Interviewer: How does a small protein grip a surface where greasy side chains sit among polar loops and charges of both signs? It has to cover the former while compensating the latter for any water they lose. That is the problem at this site on sirohydrochlorin cobaltochelatase from Enterobacteriaceae.

The target sequence is: MKKALLVVSFGTSYHDTCEKNIVACERDLAASCPDRDLFRAFTSGMIIRKLRQRDGIDIDTPFQALQKLAAQGYQDVAIQSLHIINGDEYEKIVREVQTLRPLFTRLTLACRC

The starting minibinder, of 74 residues, is: SPTFTKKELLAFLKKHFGSEKEQVKFFKKFLKENYGVPEDEDLDADDIKEFLDKDADRAVFSSYVNKYLAKLNS

Co-folded model of the target and the binder:
């Protein structure tokens, strides 16, 4: 069974900041889950649009990333947030998880805070 | 604490910070404190307007603005 770790953050449009902050956290989390393939999503539409417009880089939202993982045959997905998520944003992610849960054998959401 | 509309939040920024440069500086501090975003992010005033289009984002920013206003009045 294919297993994934989806690491969620607000995001950044700077490559150097991504390397220093996000990649470092992703590396630490991946080391704790060696049986999972690592994937990334950003929650900020603002950052995603800036990356697309300025750099031609596409990055998925959590909802888009989960849809792609299901299509790629991942049946056990763990979602880990890098930041404290406001209650409204957390509730949105919870609803998206519940919507997409039938696509997976196991879909779990963990909050870093 | 109240949740403000997009129009009210933009008016708050204009009233309290004046220039777009100062408004963006305040907004970056908000992003750093609430989302861990470094303050060197390449943002402008149009990015603020876009951020405030979403209800959940307005709620988080409204909470930050309420804390700021409470400090000014204490």
């Amino acid at each position: 069974m294919k297993k994934a770790l989806l690491v969620v953050s607000f995001g950044t449009s700077y490559h150097d900041t991504c390397e220093k902050n996000i990649v470092a956290c992703e590396r630490d989390l991946a080391a704790s889950c060696p049986d999972r393939d690592l994937f990334r999503a950003f929650t900020s539409g603002m950052i995603i649009r800036k990356l697309r417009q300025r750099d031609g880089i596409d990055i998925d939202t959590p909802f888009q990333a989960l849809q792609k993982l299901a299509a790629q045959g991942y049946q056990d997905v763990a979602i880990q947030s890098l930041h404290i998520i406001n209650g409204d944003e957390y509730e949105k992610i919870v609803r998206e998880v519940q919507t997409l849960r039938p696509l997976f054998t196991r879909l779990t959401l963990a909050c870093r805070c | 604490s109240p949740t403000f509309t997009k129009k009210e939040l933009l008016a708050f920024l204009k009233k309290h910070f004046g220039s777009e440069k100062e408004q963006v500086k305040f907004f970056k501090k908000f992003l750093k404190e609430n989302y861990g975003v470094p303050e060197d992010e390449d943002l402008d005033a149009d990015d603020i307007k876009e951020f405030l289009d979403k209800d959940a984002d307005r709620a988080v920013f409204s909470s930050y603005v309420n804390k700021y206003l409470a400090k000014l009045n204490s």

Designer: All structures and binding effects here are model predictions, so experiments might show something different. The starting design has no dependable placement on the target. I'll identify target residues as such, and all others belong to the binder.

Interviewer: What happens with Y35→I in helix 2 and D40→M in the following loop?

Designer: The pair is predicted to weaken binding. Neither this design nor the start docks convincingly, so contacts can't explain why. The start remains the best design so far.

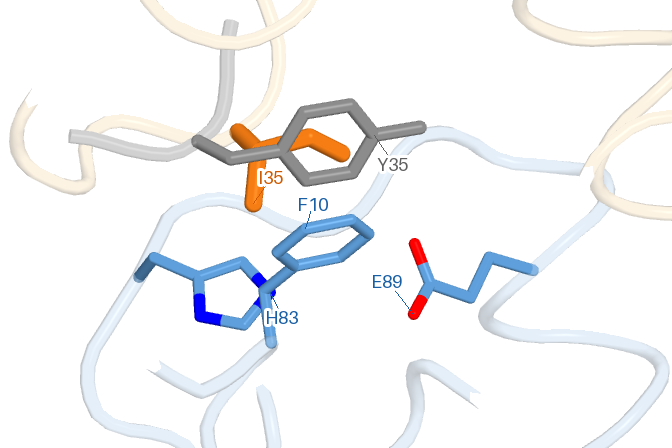
Y35→I is shown near target F10, H83 and E89, with the old side chain gray, the new one orange and target residues blue. Throughout, dashed lines are the polar contacts of just the one model drawn; the text follows the consensus of the predictions, so the two can differ.

Interviewer: And P38→D with E41→Q, both in that loop?

Designer: Predicted binding is greatly improved, and both replacements carry forward. A defined interface appears, where Q41 hydrogen-bonds to target T12 and S13, including the S13 backbone, while D38 only grazes target N21. Glutamine can donate hydrogen bonds as well as accept them, which may suit this polar loop better than glutamate does, though the two effects aren't separated.

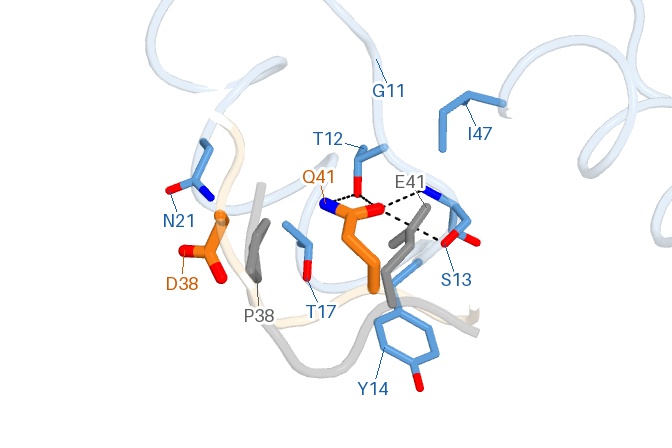
E41→Q and P38→D are shown with target T12, S13 and N21.

Interviewer: What about L31→V in helix 2 and D47→E in helix 3?

Designer: That design is much less likely to bind, by the model. L31 lies against target F10, while D47 touches target M46 and forms a salt bridge with target K50. With one side chain shortened and the other lengthened, there is no reliable placement, perhaps because reach matters at either position.

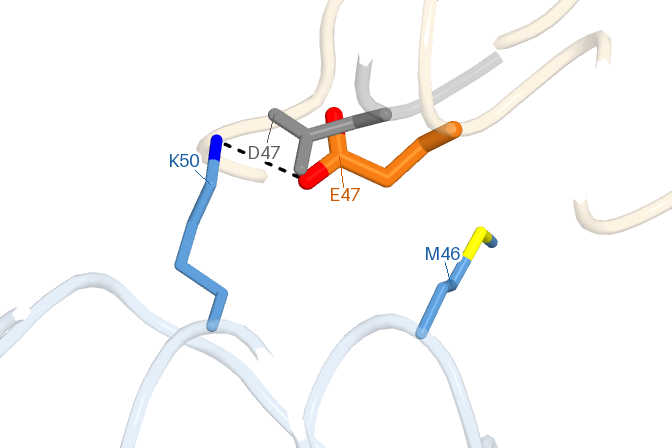
D47→E is shown with target M46 and K50.

Interviewer: How do the loop replacements V37→F and Q41→D fare?

Designer: They are predicted to weaken binding sharply, and the docking becomes uncertain. Phenylalanine may be too bulky where V37 meets target F10. Aspartate is shorter than Q41 and lacks its donor group, so it may match target T12 and S13 poorly.

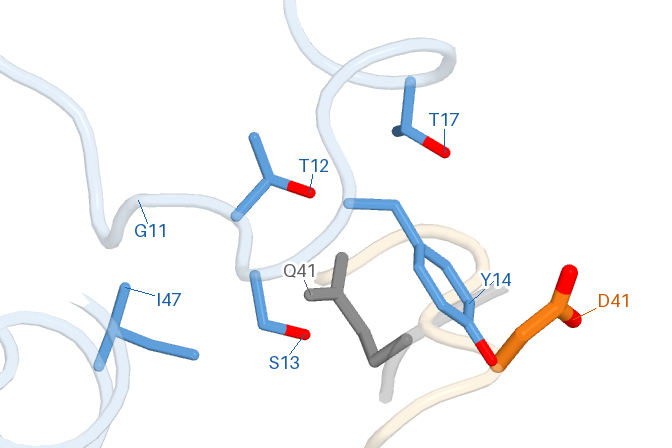
Q41→D is overlaid on the earlier pose near target G11, T12 and S13.

Interviewer: Suppose we take D44→Y in the loop and F51→R in helix 3?

Designer: Predicted binding is greatly reduced, with no clear arrangement of the complex. Beforehand, D44 just brushes target K50 and F51 rests on target M46. Arginine would put a charge against that nonpolar side chain, which is one plausible cost.

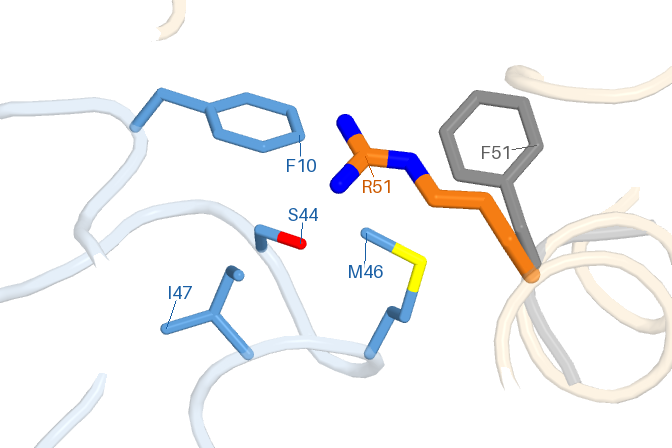
F51→R is overlaid on the earlier pose near target F10, M46 and I47.

Interviewer: What of F27→W in helix 2, with D38→S and D40→E in the loop?

Designer: By the model, this design is far less likely to bind. In the best design so far, F27 contacts target M46, D40 contacts target Y14, and D38 skims target N21. The larger tryptophan or glutamate might fit badly, but the variant has no trustworthy pose to check.

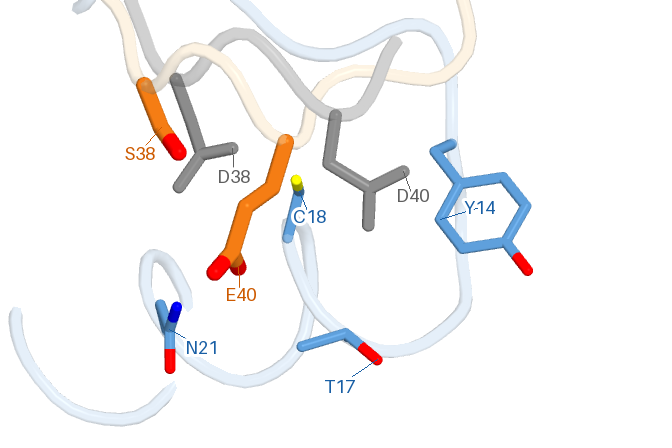
D40→E and D38→S are shown with target Y14, T17 and N21.

Interviewer: And V37→A in the loop with A56→M in helix 4?

Designer: Together they are predicted to strengthen binding, and both are kept. A37 retains valine's contact with target F10. Where A56 hardly reaches target D88, M56 lies along target D88 and E89, so its longer, flexible chain may add useful packing. Elsewhere, Y35 gains contact with target E89 and D38 hydrogen-bonds to target N21, while Q41 loses its hydrogen bond to target T12 and E50 leaves target M46.

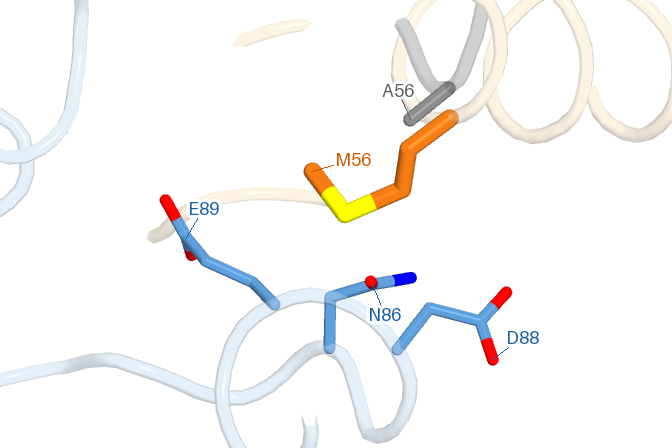
A56→M is shown with target N86, D88 and E89.

Interviewer: What do D38→N and D42→E do in the loop?

Designer: Predicted binding is strongly reduced. N38 keeps the hydrogen bond to target N21 and adds contact with target T17. Like D42, E42 makes a backbone hydrogen bond to target S13 and a salt bridge to target R54. It gains a backbone bond to target K50 but loses the packing against target Y14. That loss may matter, though these mixed changes don't clearly explain so large a drop.

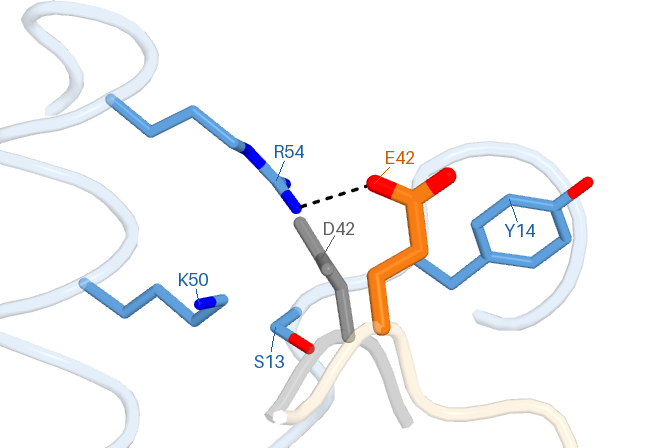
D42→E is shown with target S13, Y14, K50 and R54.

Interviewer: How about D42→A in the loop with E50→S in helix 3?

Designer: This pair is predicted to weaken binding greatly, leaving no settled pose. It removes the carboxylates that pair D42 with target R54 and E50 with target R49, along with some packing surface. Either loss could contribute.

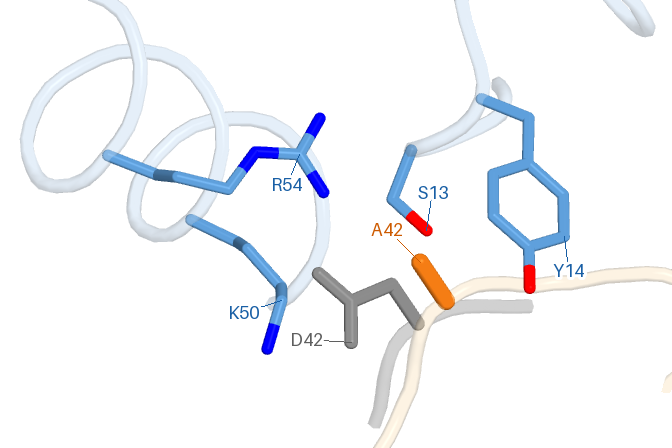
D42→A is shown with target S13, Y14, K50 and R54.

Interviewer: What follows from E33→K in helix 2, D38→P in the loop and E50→W in helix 3?

Designer: Predicted binding is improved, making this the best design so far. W50 gives up glutamate's salt bridge to target R49 but spreads over target G45, M46 and R49. D46 and D47 now pair with that arginine, and L31 reaches target M46, so the broad ring may add coverage while nearby acids satisfy the charge. P38 exchanges the hydrogen bond to target N21 for packing against target T17, and position 33 still scarcely meets target I85. No single replacement can take the credit.

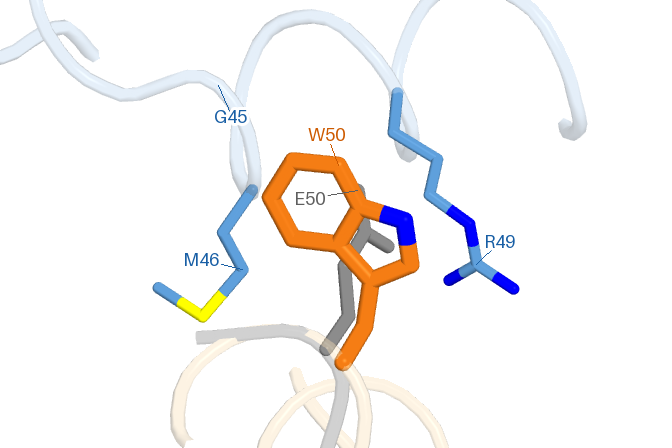
E50→W is shown with target G45, M46 and R49.

Interviewer: From there, what about D42→E in the loop, D47→S in helix 3 and M56→S in helix 4?

Designer: The model makes binding much less likely and finds no firm placement. Serine can't reproduce the salt bridges from D47 to target R49 and K50, and it is probably too short to replace M56 against target D88 and E89. Lengthening D42 may also disturb its fit by target Y14 and R54.

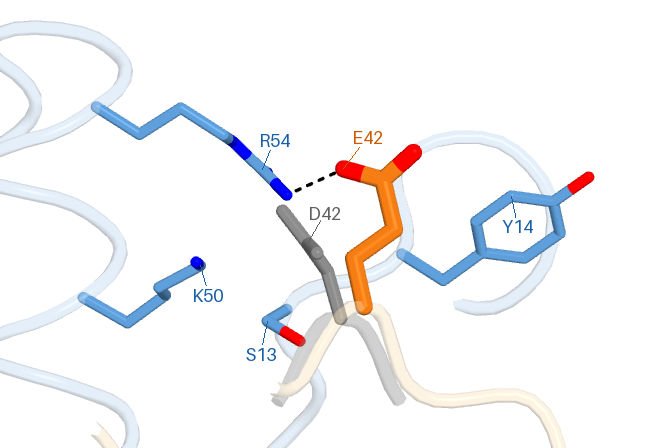
D42→E appears beside target S13, Y14, K50 and R54.

Interviewer: And D44→N in the loop with D47→A in helix 3?

Designer: They are predicted to weaken binding severely, and the interface is no longer well defined. In the best design so far, both aspartates form salt bridges with target K50, and D47 also pairs with target R49. Neutralizing them plausibly removes much of the attraction to this basic patch.

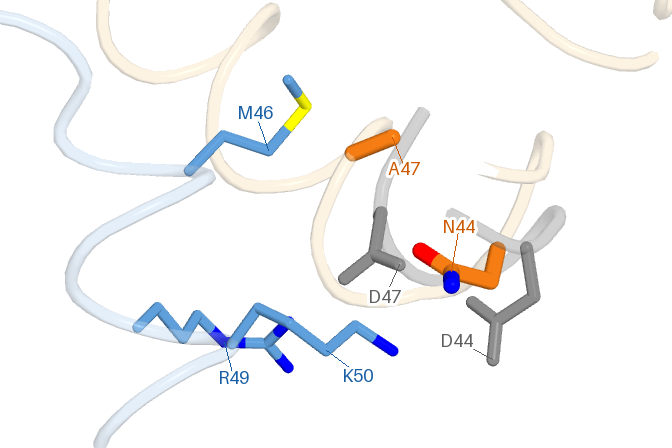
D47→A and D44→N are overlaid on the earlier pose near target M46, R49 and K50.

Interviewer: What comes of K32→A in helix 2 and L43→N in the loop?

Designer: Predicted binding is much reduced, with no credible docking. K32 has only a glancing contact with target I85, whereas L43 sits against target M46. A polar amide in that greasy contact seems the likelier cause, though it isn't isolated.

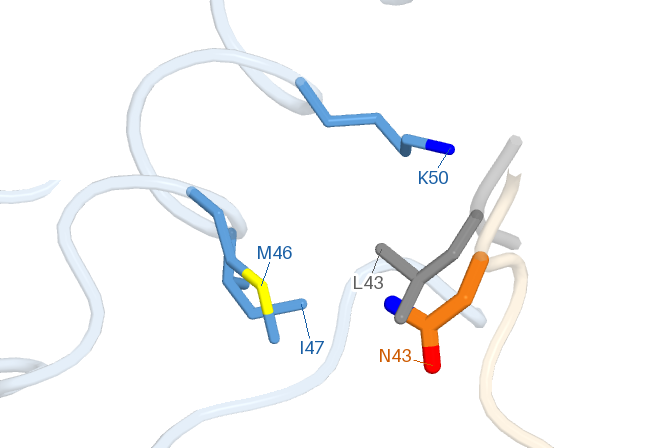
L43→N is shown with target M46, I47 and K50.

Interviewer: How does the loop respond to D40→P and D42→E?

Designer: The design is far less likely to bind, by the model. P40 trades aspartate's contact with target Y14 for a backbone hydrogen bond to target T12, while E42 keeps the partners of D42. The binder shifts, however, separating P38 from target T17 and breaking the salt bridge between D46 and target R49. An altered loop shape may be responsible.

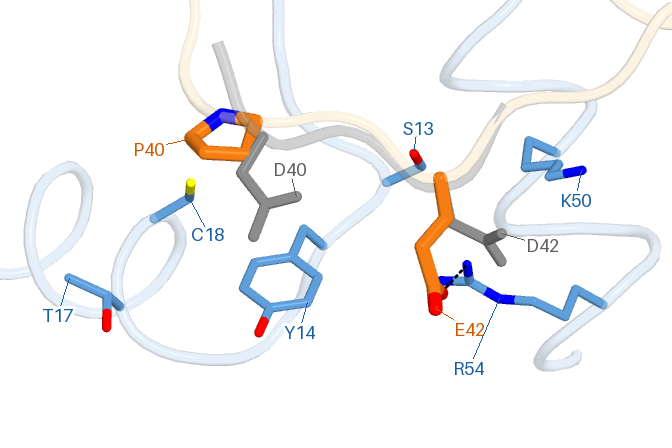
D42→E and D40→P are shown with target S13, Y14, T17 and R54.

Interviewer: What about Q41→R in the loop, D47→E in helix 3 and V60→A in helix 4?

Designer: These are predicted to weaken binding greatly, and the binder's position becomes unclear. Arginine may be too long for the place where Q41 hydrogen-bonds to target G11 and S13. E47 preserves the charge of D47 but could misplace it relative to target R49 and K50. V60 has little contact with target N86 to lose.

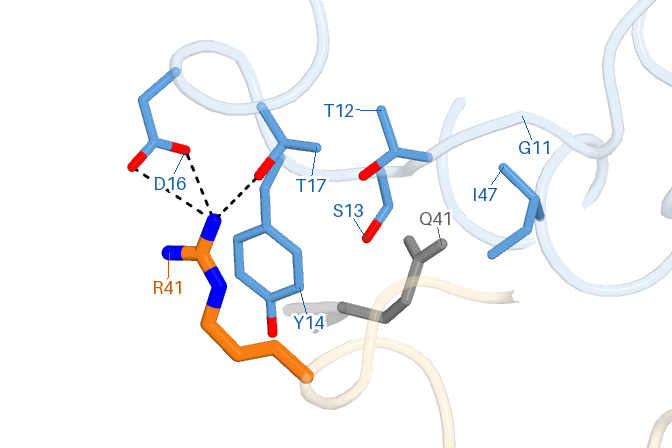
Q41→R is shown with target G11, T12 and S13.

Interviewer: And Y35→F in helix 2, with D46→Y and D47→P in helix 3?

Designer: Predicted binding is sharply reduced, without a dependable pose. Y35, which lies against target F10 and E89, loses its hydroxyl, and the acids that pair with target R49 disappear. Proline could also distort the helix, so several explanations fit.

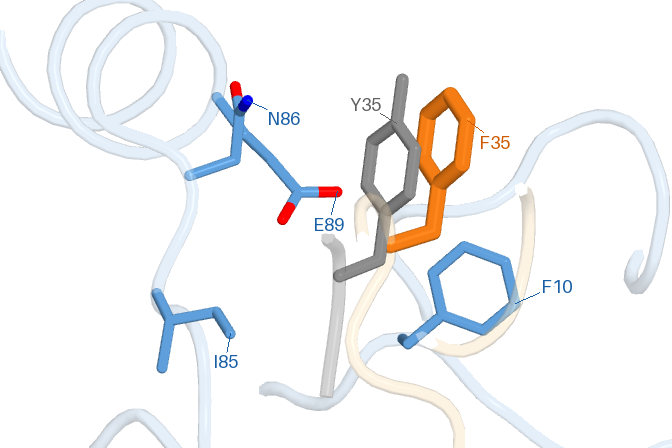
Y35→F is overlaid on the earlier pose near target F10, I85, N86 and E89.

Interviewer: What happens with A37→V in the loop and W50→E in helix 3?

Designer: Restoring these starting residues is predicted to weaken binding substantially. V37 still meets target F10. E50 regains the salt bridge to target R49 and touches target M46, but doesn't cover target G45. Some contacts form elsewhere, yet L31 leaves target M46, D40 leaves target Y14, and Q41 loses its bond to the backbone of target G11. The recovered salt bridge apparently can't make up for the altered fit.

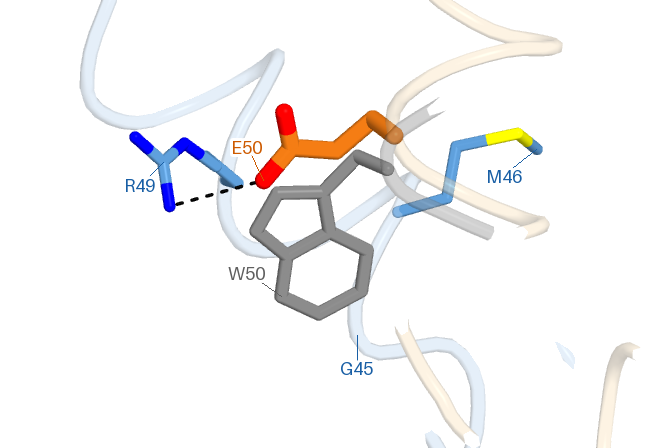
W50→E is shown with target G45, M46 and R49.

Interviewer: How about D42→E in the loop with F51→Y in helix 3?

Designer: By the model, that design is much less likely to bind. E42 retains target S13, Y14 and R54 as partners, Y51 still rests on target M46, and Y35 adds a backbone hydrogen bond to target H83. The contacts don't explain this result.

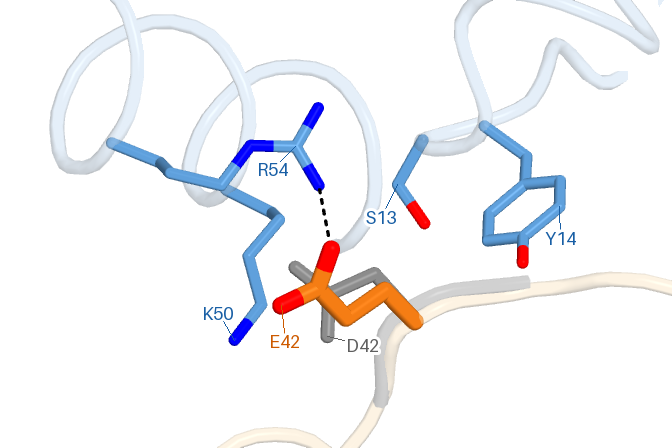
D42→E is drawn with target S13, Y14, K50 and R54.

Interviewer: Which design is best overall?

Designer: The one carrying E33→K, V37→A, E41→Q, E50→W and A56→M, with position 38 back at its original proline. Its predicted binding is greatly improved over the start, and its interface is modelled with confidence.

Its sequence is: SPTFTKKELLAFLKKHFGSEKEQVKFFKKFLKKNYGAPEDQDLDADDIKWFLDKDMDRAVFSSYVNKYLAKLNS

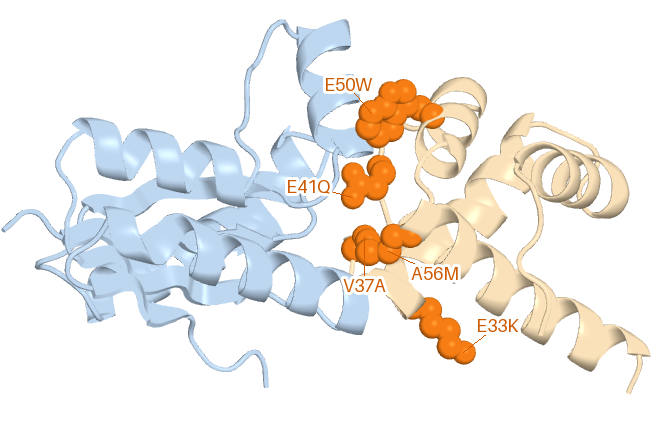
The whole final complex is shown with the target pale blue, the binder pale orange and side chains that differ from the start as orange spheres.

Interviewer: So what does this target want from a binder?

Designer: The replacements always come in groups, so individual preferences are inferences. The predictions favor nonpolar cover for target M46 from F27, L31, L43, F51 and a broad ring at W50, with L31, Y35 and a small A37 around target F10. They also favor a long, flexible M56 against target D88 and E89.

Around that packing, they favor a neutral amide at Q41 for the target loop from G11 to S13, and short acids facing the basic residues: D42 for target R54, and D44, D46 and D47 for the target's R49 and K50 patch. They argue against adding polarity at 43 or 51, removing those acids, or assuming glutamate can stand in for aspartate. Every design that alters D42 or D47 has much weaker predicted binding, even when the charge is preserved.